# Side-chain swaps in an antibody against a DUF5348 protein

The target was a DUF5348 domain-containing protein from Bacillota.

Target sequence, possibly a single domain, with residues cited without a prefix: MMRRGVEMRYDSQQDRWVVVLGNREYGLHCGEYFQLLVGKTNIACRLELDSEWYVIMQDVRLNLKIQETYRVII

Starting Fv, numbered sequentially along its heavy (H:) and light (L:) chains: VH: EVQLVQSGAEVKKPGSSVKVSCKASGGSFRDHVTSWVRQAPGQGLEWMGGYIPIIDKANYAQKFQGRVTITADESTSTAYMELSSLRSEDTAVYYCARSLEPSEDDPNRPIYAFGYWGQGTLVTVSS VL: DIQMTQSPSSLSASVGDRVTITCRASQSVRINLNWYQQKPGKAPKLLIYDADTLHSGVPSRFSGSGSGTDFTLTISSLQPEDFATYYCQQHLSLPRTFGQGTKLEIK

Backbone model:
């Protein structure tokens, strides 16, 4: 069974959230849109940074936990 | 050494489109973001957008969304920028720019700096 | 959009002078800031990336510092070939944005 989407994780050396694509990485910019996978649901969001990293999902802010890995469609 | 060679200068009428090419020689195309930056006469630099080969996606500055299309042909290492509905204020030199090569110690990590630039393509929009 | 404001907009200096150019971001870009040099009729050249990393082949008289919102480009002993326009650029947020430029002229 193939897992949906790709991994998104925090890279502390770059201080940037990266999307893992096989053995390569793509570093996200603030203002970039992607879909966050929650169960079987895709939720459109935008990456942002103030004192903390977060995503805006519709009208709701969700702070990202830098120790967690997320699944996304980019 | 990586070199970026752009297509020649163009003179266009308002309302038309222009497509500028940027051929890269040397280096790996797939590991680098190719961006387009323009500079109106006597003005500063303005980022228009970029193409990210590894995810096959273009990002655009909102100012140009709907008028600009950035594409690439990886087999020929050529990037393209097409700007439609041209106006006189689109008169500018258009540069392609490419990111630095990833470090040999971490070859999968891109660098987000424009280390290579084309020679520029003057696009003049006049009636 | 993150606005990048350079200071000064222009300056005159003599060969041998120490020159400092500043760049301020409207919000934190952490270390995601590059410096470019541009001479008339030429494409920009990368000098410094990620705030303080000197690009290969760039003379060591160029240095960068700063993080967050305030950044500095320093030329320790100005040479004749350094008269140009200098641009900072942030790459944390889309759209990537440049400062308005600082023109460095011969006194």
């Amino acid at each position: 069974m193939m897992r949906r989407g790709v991994e998104m994780r925090y890279d502390s050396q770059q201080d940037r959230w990266v999307v893992v694509l096989g053995n390569r990485e793509y570093g996200l910019h603030c203002g970039e849109y992607f879909q966050l996978l929650v169960g079987k649901t895709n939720i459109a969001c935008r990456l942002e940074l103030d004192s903390e990293w977060y995503v805006i999902m519709q009208d709701v802010r969700l702070n990202l936990k830098i120790q967690e890995t997320y699944r996304v469609i980019i | 050494e990586v070199q970026l060679v752009q297509s020649g200068a163009e003179v266009k009428k308002p309302g038309s489109s222009v497509k500028v090419s940027c051929k890269a020689s040397g280096g790996s195309f797939r590991d680098h973001v190719t961006s387009w930056v323009r500079q109106a006469p006597g003005q500063g630099l303005e980022w228009m957008g970029g193409y990210i080969p590894i995810i096959d996606k273009a990002n655009y500055a909102q100012k140009f969304q709907g008028r600009v299309t950035i594409t690439a042909d990886e087999s020929t290492s050529t990037a393209y920028m097409e700007l439609s509905s041209l106006r006189s204020e689109d008169t500018a030199v258009y540069y392609c720019a490419r990111s630095l090569e990833p470090s040999e110690d971490d070859p999968n990590r891109p660098i987000y700096a424009f280390g290579y630039w084309g020679q520029g393509t003057l696009v003049t929009v006049s009636s | 959009d993150i606005q990048m404001t350079q200071s000064p907009s222009s300056l005159s200096a003599s060969v041998g002078d120490r020159v400092t150019i500043t760049c301020r971001a409207s919000q934190s870009v952490r270390i995601n800031l590059n410096w470019y040099q541009q001479k008339p009729g030429k494409a920009p050249k990368l000098l410094i990336y990620d705030a303080d990393t000197l690009h290969s082949g760039v003379p060591s008289r160029f240095s960068g510092s700063g993080s967050g919102t305030d950044f500095t480009l320093t030329i320790s002993s100005l040479q004749p070939e350094d008269f140009a326009t200098y641009y900072c650029q942030q790459h944390l947020s889309l759209p990537r944005t440049f400062g308005q430029g600082t023109k460095l002229e011969i006194k």

All structures and effects on binding described here were computed, and none was measured.

## Step 1: H:N108→K

With H:N108→K, predicted affinity stayed about level. The asparagine, in CDR-H3, had touched N23 and formed hydrogen bonds to the backbones of N23 and E25. Lysine kept only the contact with N23, which suggested that those bonds contributed little. The starting design remained the baseline.

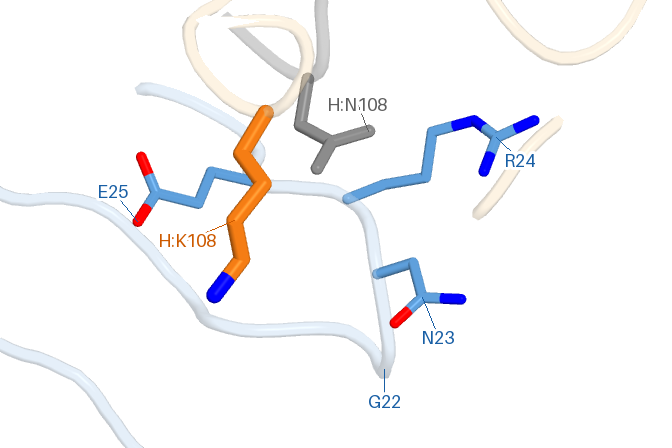
H:N108→K near G22, N23, R24 and E25, with the old side chain in gray, the new one in orange and target residues in blue. Dashes in these pictures mark polar contacts in a single prediction; a bond that most other predictions lack is treated as absent in the text.

## Step 2: H:I55→D + L:R30→N

Predicted affinity fell sharply after H:I55→D + L:R30→N. In CDR-H2, H:I55 had rested against the hydrophobic L21, Y26 and I74. In CDR-L1, L:R30 had formed a salt bridge with D15 and touched L49. The variant could not be placed reliably on the target. Putting a charge against a greasy patch and removing a salt bridge were both plausible causes, and neither swap was kept.

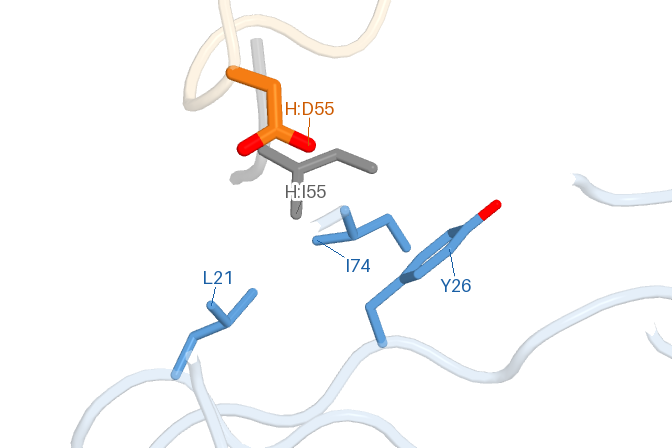
H:I55→D beside L21, Y26 and I74, with the variant overlaid on the baseline pose.

## Step 3: H:I111→L + H:Y112→H

The CDR-H3 pair H:I111→L + H:Y112→H raised predicted affinity. H:I111 had made no consistent contact, whereas leucine reached Y26. Histidine preserved the tyrosine's contacts with R16 and G27, including the hydrogen bond to the G27 backbone, and also met Y26.

Nearby, H:R30 gained a hydrogen bond to R24 and H:N108 one to Q14, while L:L94 lost touch with E32. A closer fit around Y26 may have explained the gain, though the credit could not be divided. Both swaps entered the baseline.

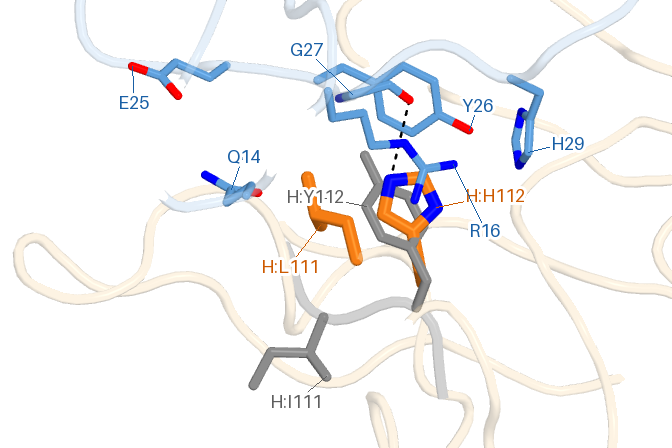
H:I111→L + H:Y112→H among Q14, R16, E25, Y26, G27 and H29.

## Step 4: H:H112→L

On its own, H:H112→L lowered predicted affinity. Leucine still touched R16 but gave up Y26, G27 and the hydrogen bond to the G27 backbone. The salt bridge from H:K57 to E32 also disappeared. The site appeared to suit a flat ring able to hydrogen-bond better than a purely aliphatic group, and histidine stayed.

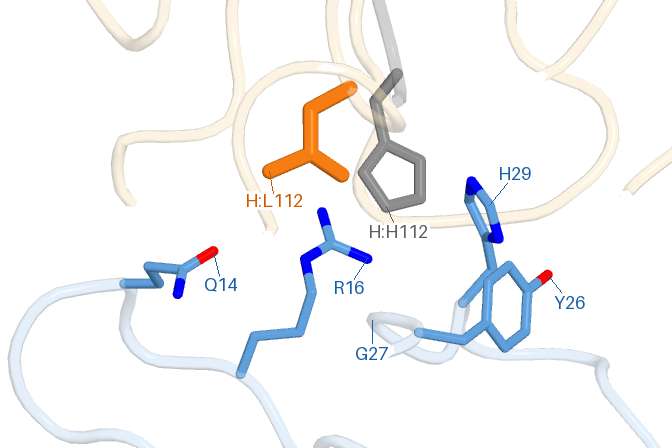
H:H112→L with Q14, R16, Y26, G27 and H29.

## Step 5: H:L111→V + L:L92→I

A large fall in predicted affinity followed H:L111→V + L:L92→I. The shorter valine lost Y26 and found no lasting replacement. In CDR-L3, isoleucine kept the backbone hydrogen bond with C30, but its side chain lay against W53 instead of C30. H:N108 reverted to its starting contacts. Both new residues branch at the beta carbon, close to the backbone, and may have fitted less well than leucine. The pair was dropped.

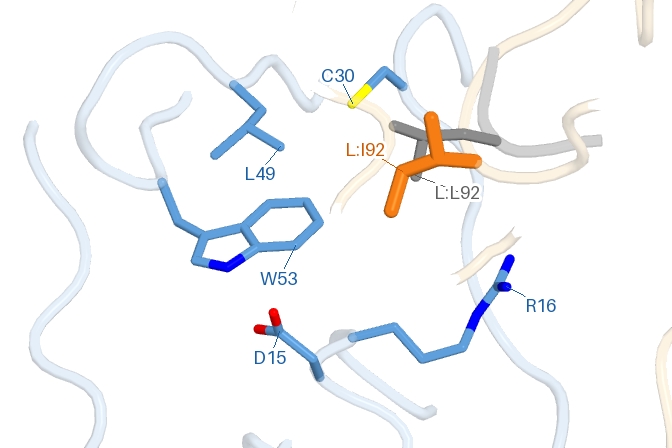
L:L92→I with D15, R16, C30, L49 and W53.

## Step 6: H:I54→L + L:N32→S

Predicted affinity rose with H:I54→L + L:N32→S. In CDR-H2, the side chain at H:54 moved from R24 to L21, a natural hydrophobic partner for leucine. In CDR-L1, the smaller serine retained asparagine's hydrogen bond to R16, and neighbouring L:I31 gained contact with Q14. The H:R30 bond to R24 was lost. Either swap could have produced the improvement, and both were carried forward.

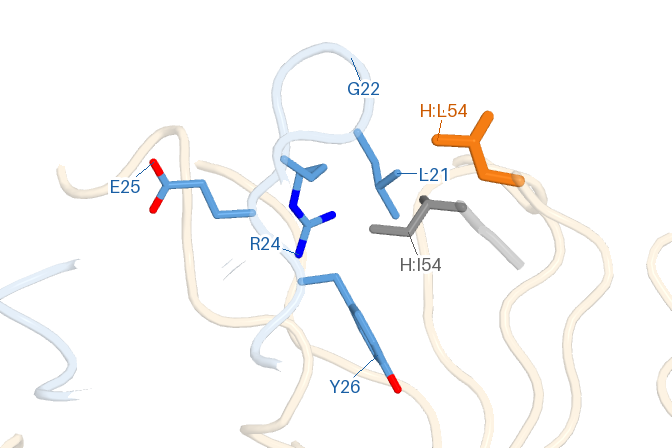
H:I54→L near L21, G22, R24, E25 and Y26.

## Step 7: H:N108→T + H:H112→Q

Combining H:N108→T + H:H112→Q made predicted affinity fall. H:N108 had by now only grazed R24 and E25, while threonine touched E25 and Y26 and hydrogen-bonded to Q14. Glutamine kept R16 and the bond to the G27 backbone and added a bond to H29, but lost histidine's packing against Y26 and G27. H:N59 also lost its bond to E32.

The new hydrogen bonds brought no net benefit, perhaps because the ring's fit mattered more. The baseline was unchanged.

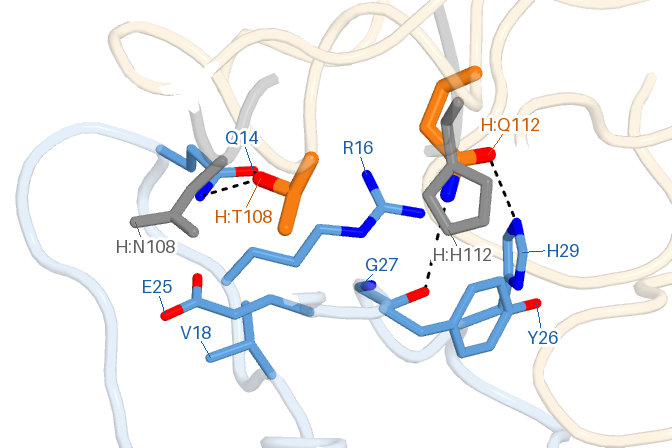
H:N108→T + H:H112→Q amid Q14, R16, V18, E25, Y26, G27 and H29.

## Step 8: H:D31→Y + H:K57→S

After H:D31→Y + H:K57→S, predicted affinity fell steeply. H:D31, in CDR-H1, had only brushed R24, but H:K57, in CDR-H2, had formed a salt bridge with E32 and a hydrogen bond to the Y33 backbone. The antibody took a different pose, with tyrosine against T41 and serine faintly contacting V60 and R61. Serine lacks lysine's reach and charge, so an anchor may have been lost, although the bulky tyrosine could also have interfered. Both swaps were discarded.

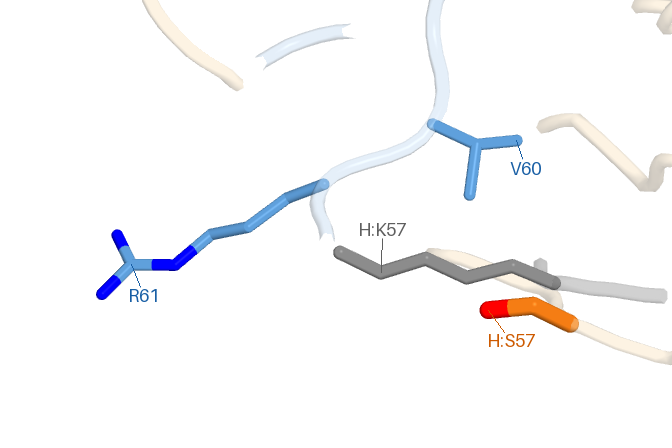
H:K57→S near V60 and R61, with the baseline binder overlaid on the variant's pose.

## Step 9: H:H32→E

The single swap H:H32→E brought a rise in predicted affinity. This CDR-H1 histidine had had no regular partner on the target. Glutamate lay against R24 and formed a salt bridge with it, while the H:R109 backbone gained a hydrogen bond to Q14. Pairing a previously idle position with a nearby opposite charge was the likely benefit. This variant became the baseline.

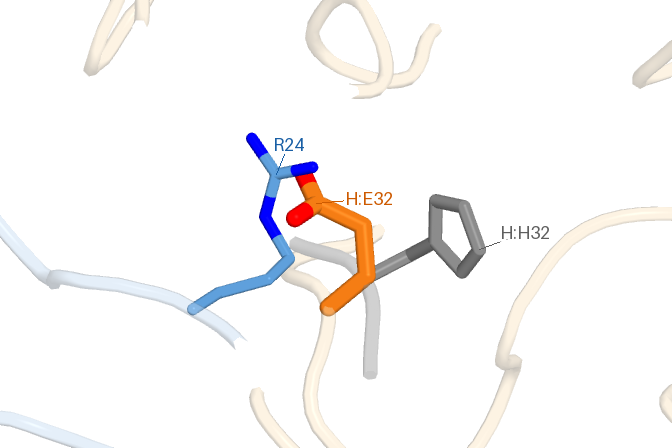
H:H32→E beside R24.

## Step 10: H:N59→E + L:L92→R

Predicted affinity fell a long way with H:N59→E + L:L92→R. H:N59, in CDR-H2, had hydrogen-bonded to Y26 and E32, and L:L92 had nestled against C30 and W53. No dependable pose emerged for the variant, so the explanation rested on the old contacts. Glutamate might have been repelled by E32, and arginine would have brought charge to a nonpolar site near R16. Neither was retained.

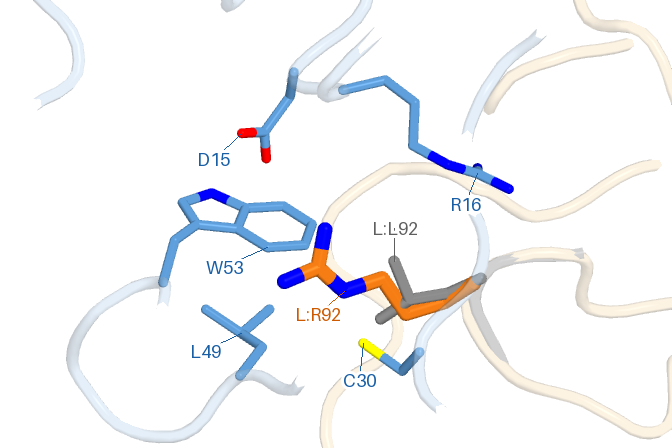
L:L92→R among D15, R16, C30, L49 and W53, with the variant superimposed on the baseline pose.

## Step 11: L:L92→V

L:L92→V alone caused predicted affinity to fall. Valine preserved the backbone hydrogen bond with C30 and the contact with W53, and it touched R16, but its side chain no longer met C30. Isoleucine had lost the same contact in step 5. Hydrophobicity therefore seemed insufficient without leucine's length and branching pattern, and leucine stayed.

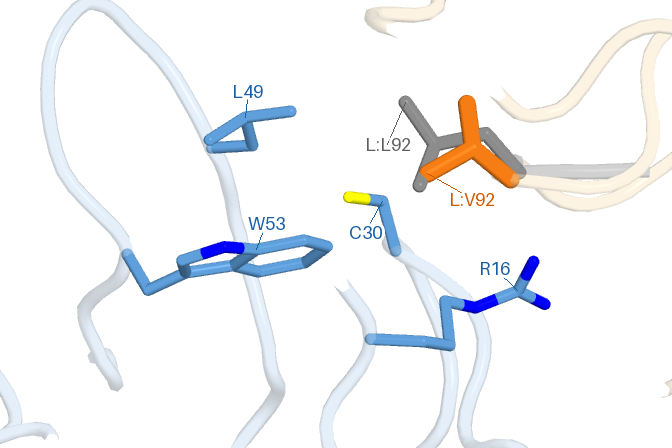
L:L92→V with R16, C30, L49 and W53.

## Step 12: L:I31→Y

L:I31→Y left predicted affinity essentially unchanged. The CDR-L1 isoleucine had leaned against Q14 and D15, whereas tyrosine only skimmed D15. The hydrogen bond from L:R96 to H29 was also lost. These contacts apparently carried little weight, and the baseline kept its isoleucine.

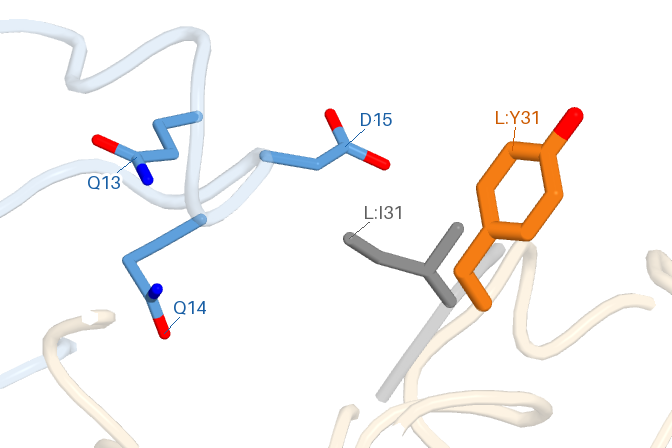
L:I31→Y near Q13, Q14 and D15.

## Step 13: H:H112→R + L:L92→E

With H:H112→R + L:L92→E came a steep fall in predicted affinity. Arginine hydrogen-bonded to the G27 and L28 backbones, but lost Y26 and placed its positive charge close to R16. Glutamate kept the backbone bond with C30 while losing leucine's packing against C30 and W53. The pose shifted, and H:V33 also parted from Y26. Charge repulsion and lost hydrophobic contact could each have contributed, and the pair was set aside.

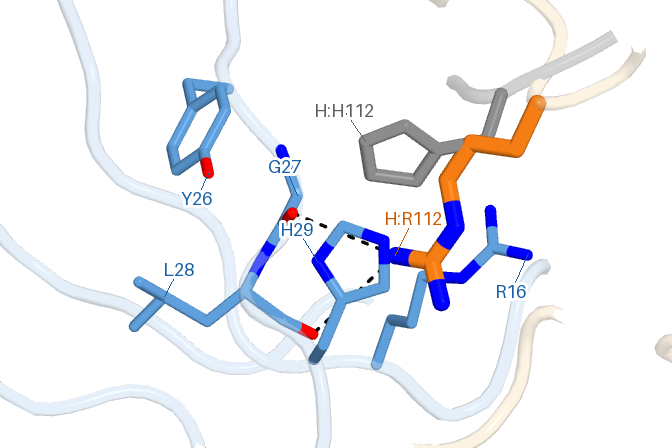
H:H112→R beside R16, Y26, G27, L28 and H29.

## Step 14: L:H91→Q

Predicted affinity fell after L:H91→Q. Like the CDR-L3 histidine it replaced, glutamine hydrogen-bonded to R16 through both backbone and side chain, so the local contacts did not explain the result. Elsewhere, H:L111 lost contact with E25 and L:R96 lost its bond to H29. The ring may have helped position its surroundings, and histidine was kept.

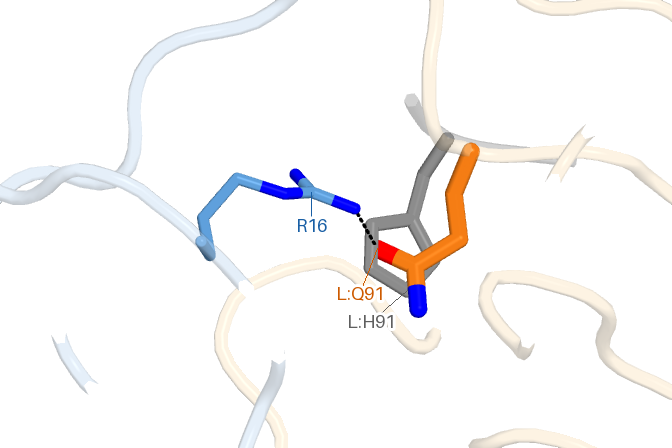
L:H91→Q beside R16.

## Step 15: H:N59→K

H:N59→K produced a large fall in predicted affinity. Lysine formed a salt bridge with E32 but gave up asparagine's hydrogen bonds to Y26 and E32. The pose shifted, separating H:V33 from Y26 and H:I55 from L21. A compact, neutral amide linking both target residues seemed to fit better than a long charged chain, even one of complementary charge. The swap was not adopted.

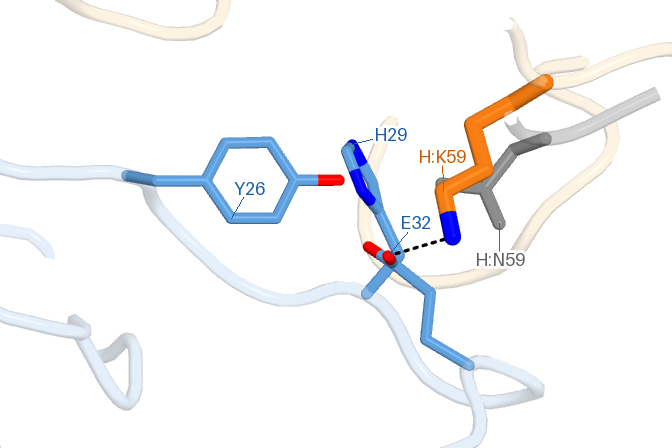
H:N59→K with Y26, H29 and E32.

## The resulting design

The best design was the baseline from step 9, carrying H:H32→E + H:I54→L + H:I111→L + H:Y112→H + L:N32→S. Its predicted affinity was far above that of the start, and its interface was modelled with confidence.

Final sequences: VH: EVQLVQSGAEVKKPGSSVKVSCKASGGSFRDEVTSWVRQAPGQGLEWMGGYIPLIDKANYAQKFQGRVTITADESTSTAYMELSSLRSEDTAVYYCARSLEPSEDDPNRPLHAFGYWGQGTLVTVSS VL: DIQMTQSPSSLSASVGDRVTITCRASQSVRISLNWYQQKPGKAPKLLIYDADTLHSGVPSRFSGSGSGTDFTLTISSLQPEDFATYYCQQHLSLPRTFGQGTKLEIK

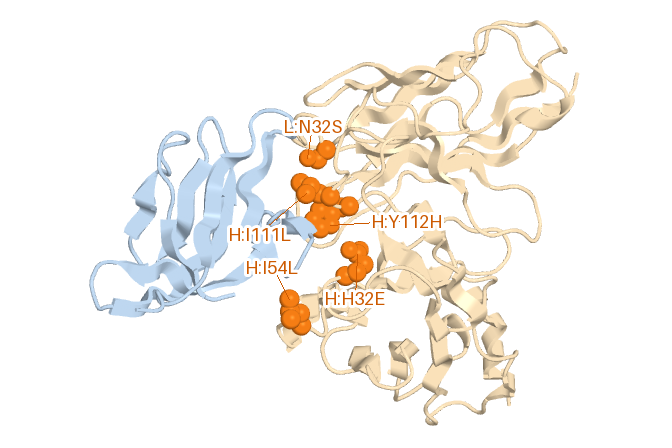
The final complex, with the target in pale blue, the binder in pale orange and side chains that differ from the start as orange spheres.

## What the predictions favored against this target

The predictions favored hydrophobic cover for L21, Y26 and I74, supplied by H:V33, H:I52, H:L54 and H:I55. In CDR-H3, the preferred pair was leucine at H:111, finally resting against Q14, R16, V18 and E25, and histidine at H:112, meeting Y26 and H29 while bonding to the G27 backbone. L:92 did best as leucine against C30 and W53, and its backbone and that of L:L94 both bonded to C30.

The favored polar contacts included acidic H:E32 and H:E101 facing R24, with the value of H:E32 shown by a single swap. Basic H:K57 faced E32 and L:R30 faced D15, though each was replaced only alongside another swap. Neutral hydrogen-bonding residues completed the interface: H:N59 linked Y26 and E32, while L:S32 and L:H91 held R16.

Single swaps argued against leucine at H:112, valine at L:92, glutamine at L:91 and lysine at H:59. Paired swaps suggested, less directly, avoiding charge at H:55, H:59, H:112 and L:92, and a shorter side chain at H:111. H:108 and L:31 each tolerated a swap without benefit. Overall, the predictions favored new charge pairs and hydrogen bonds only when the existing fit survived.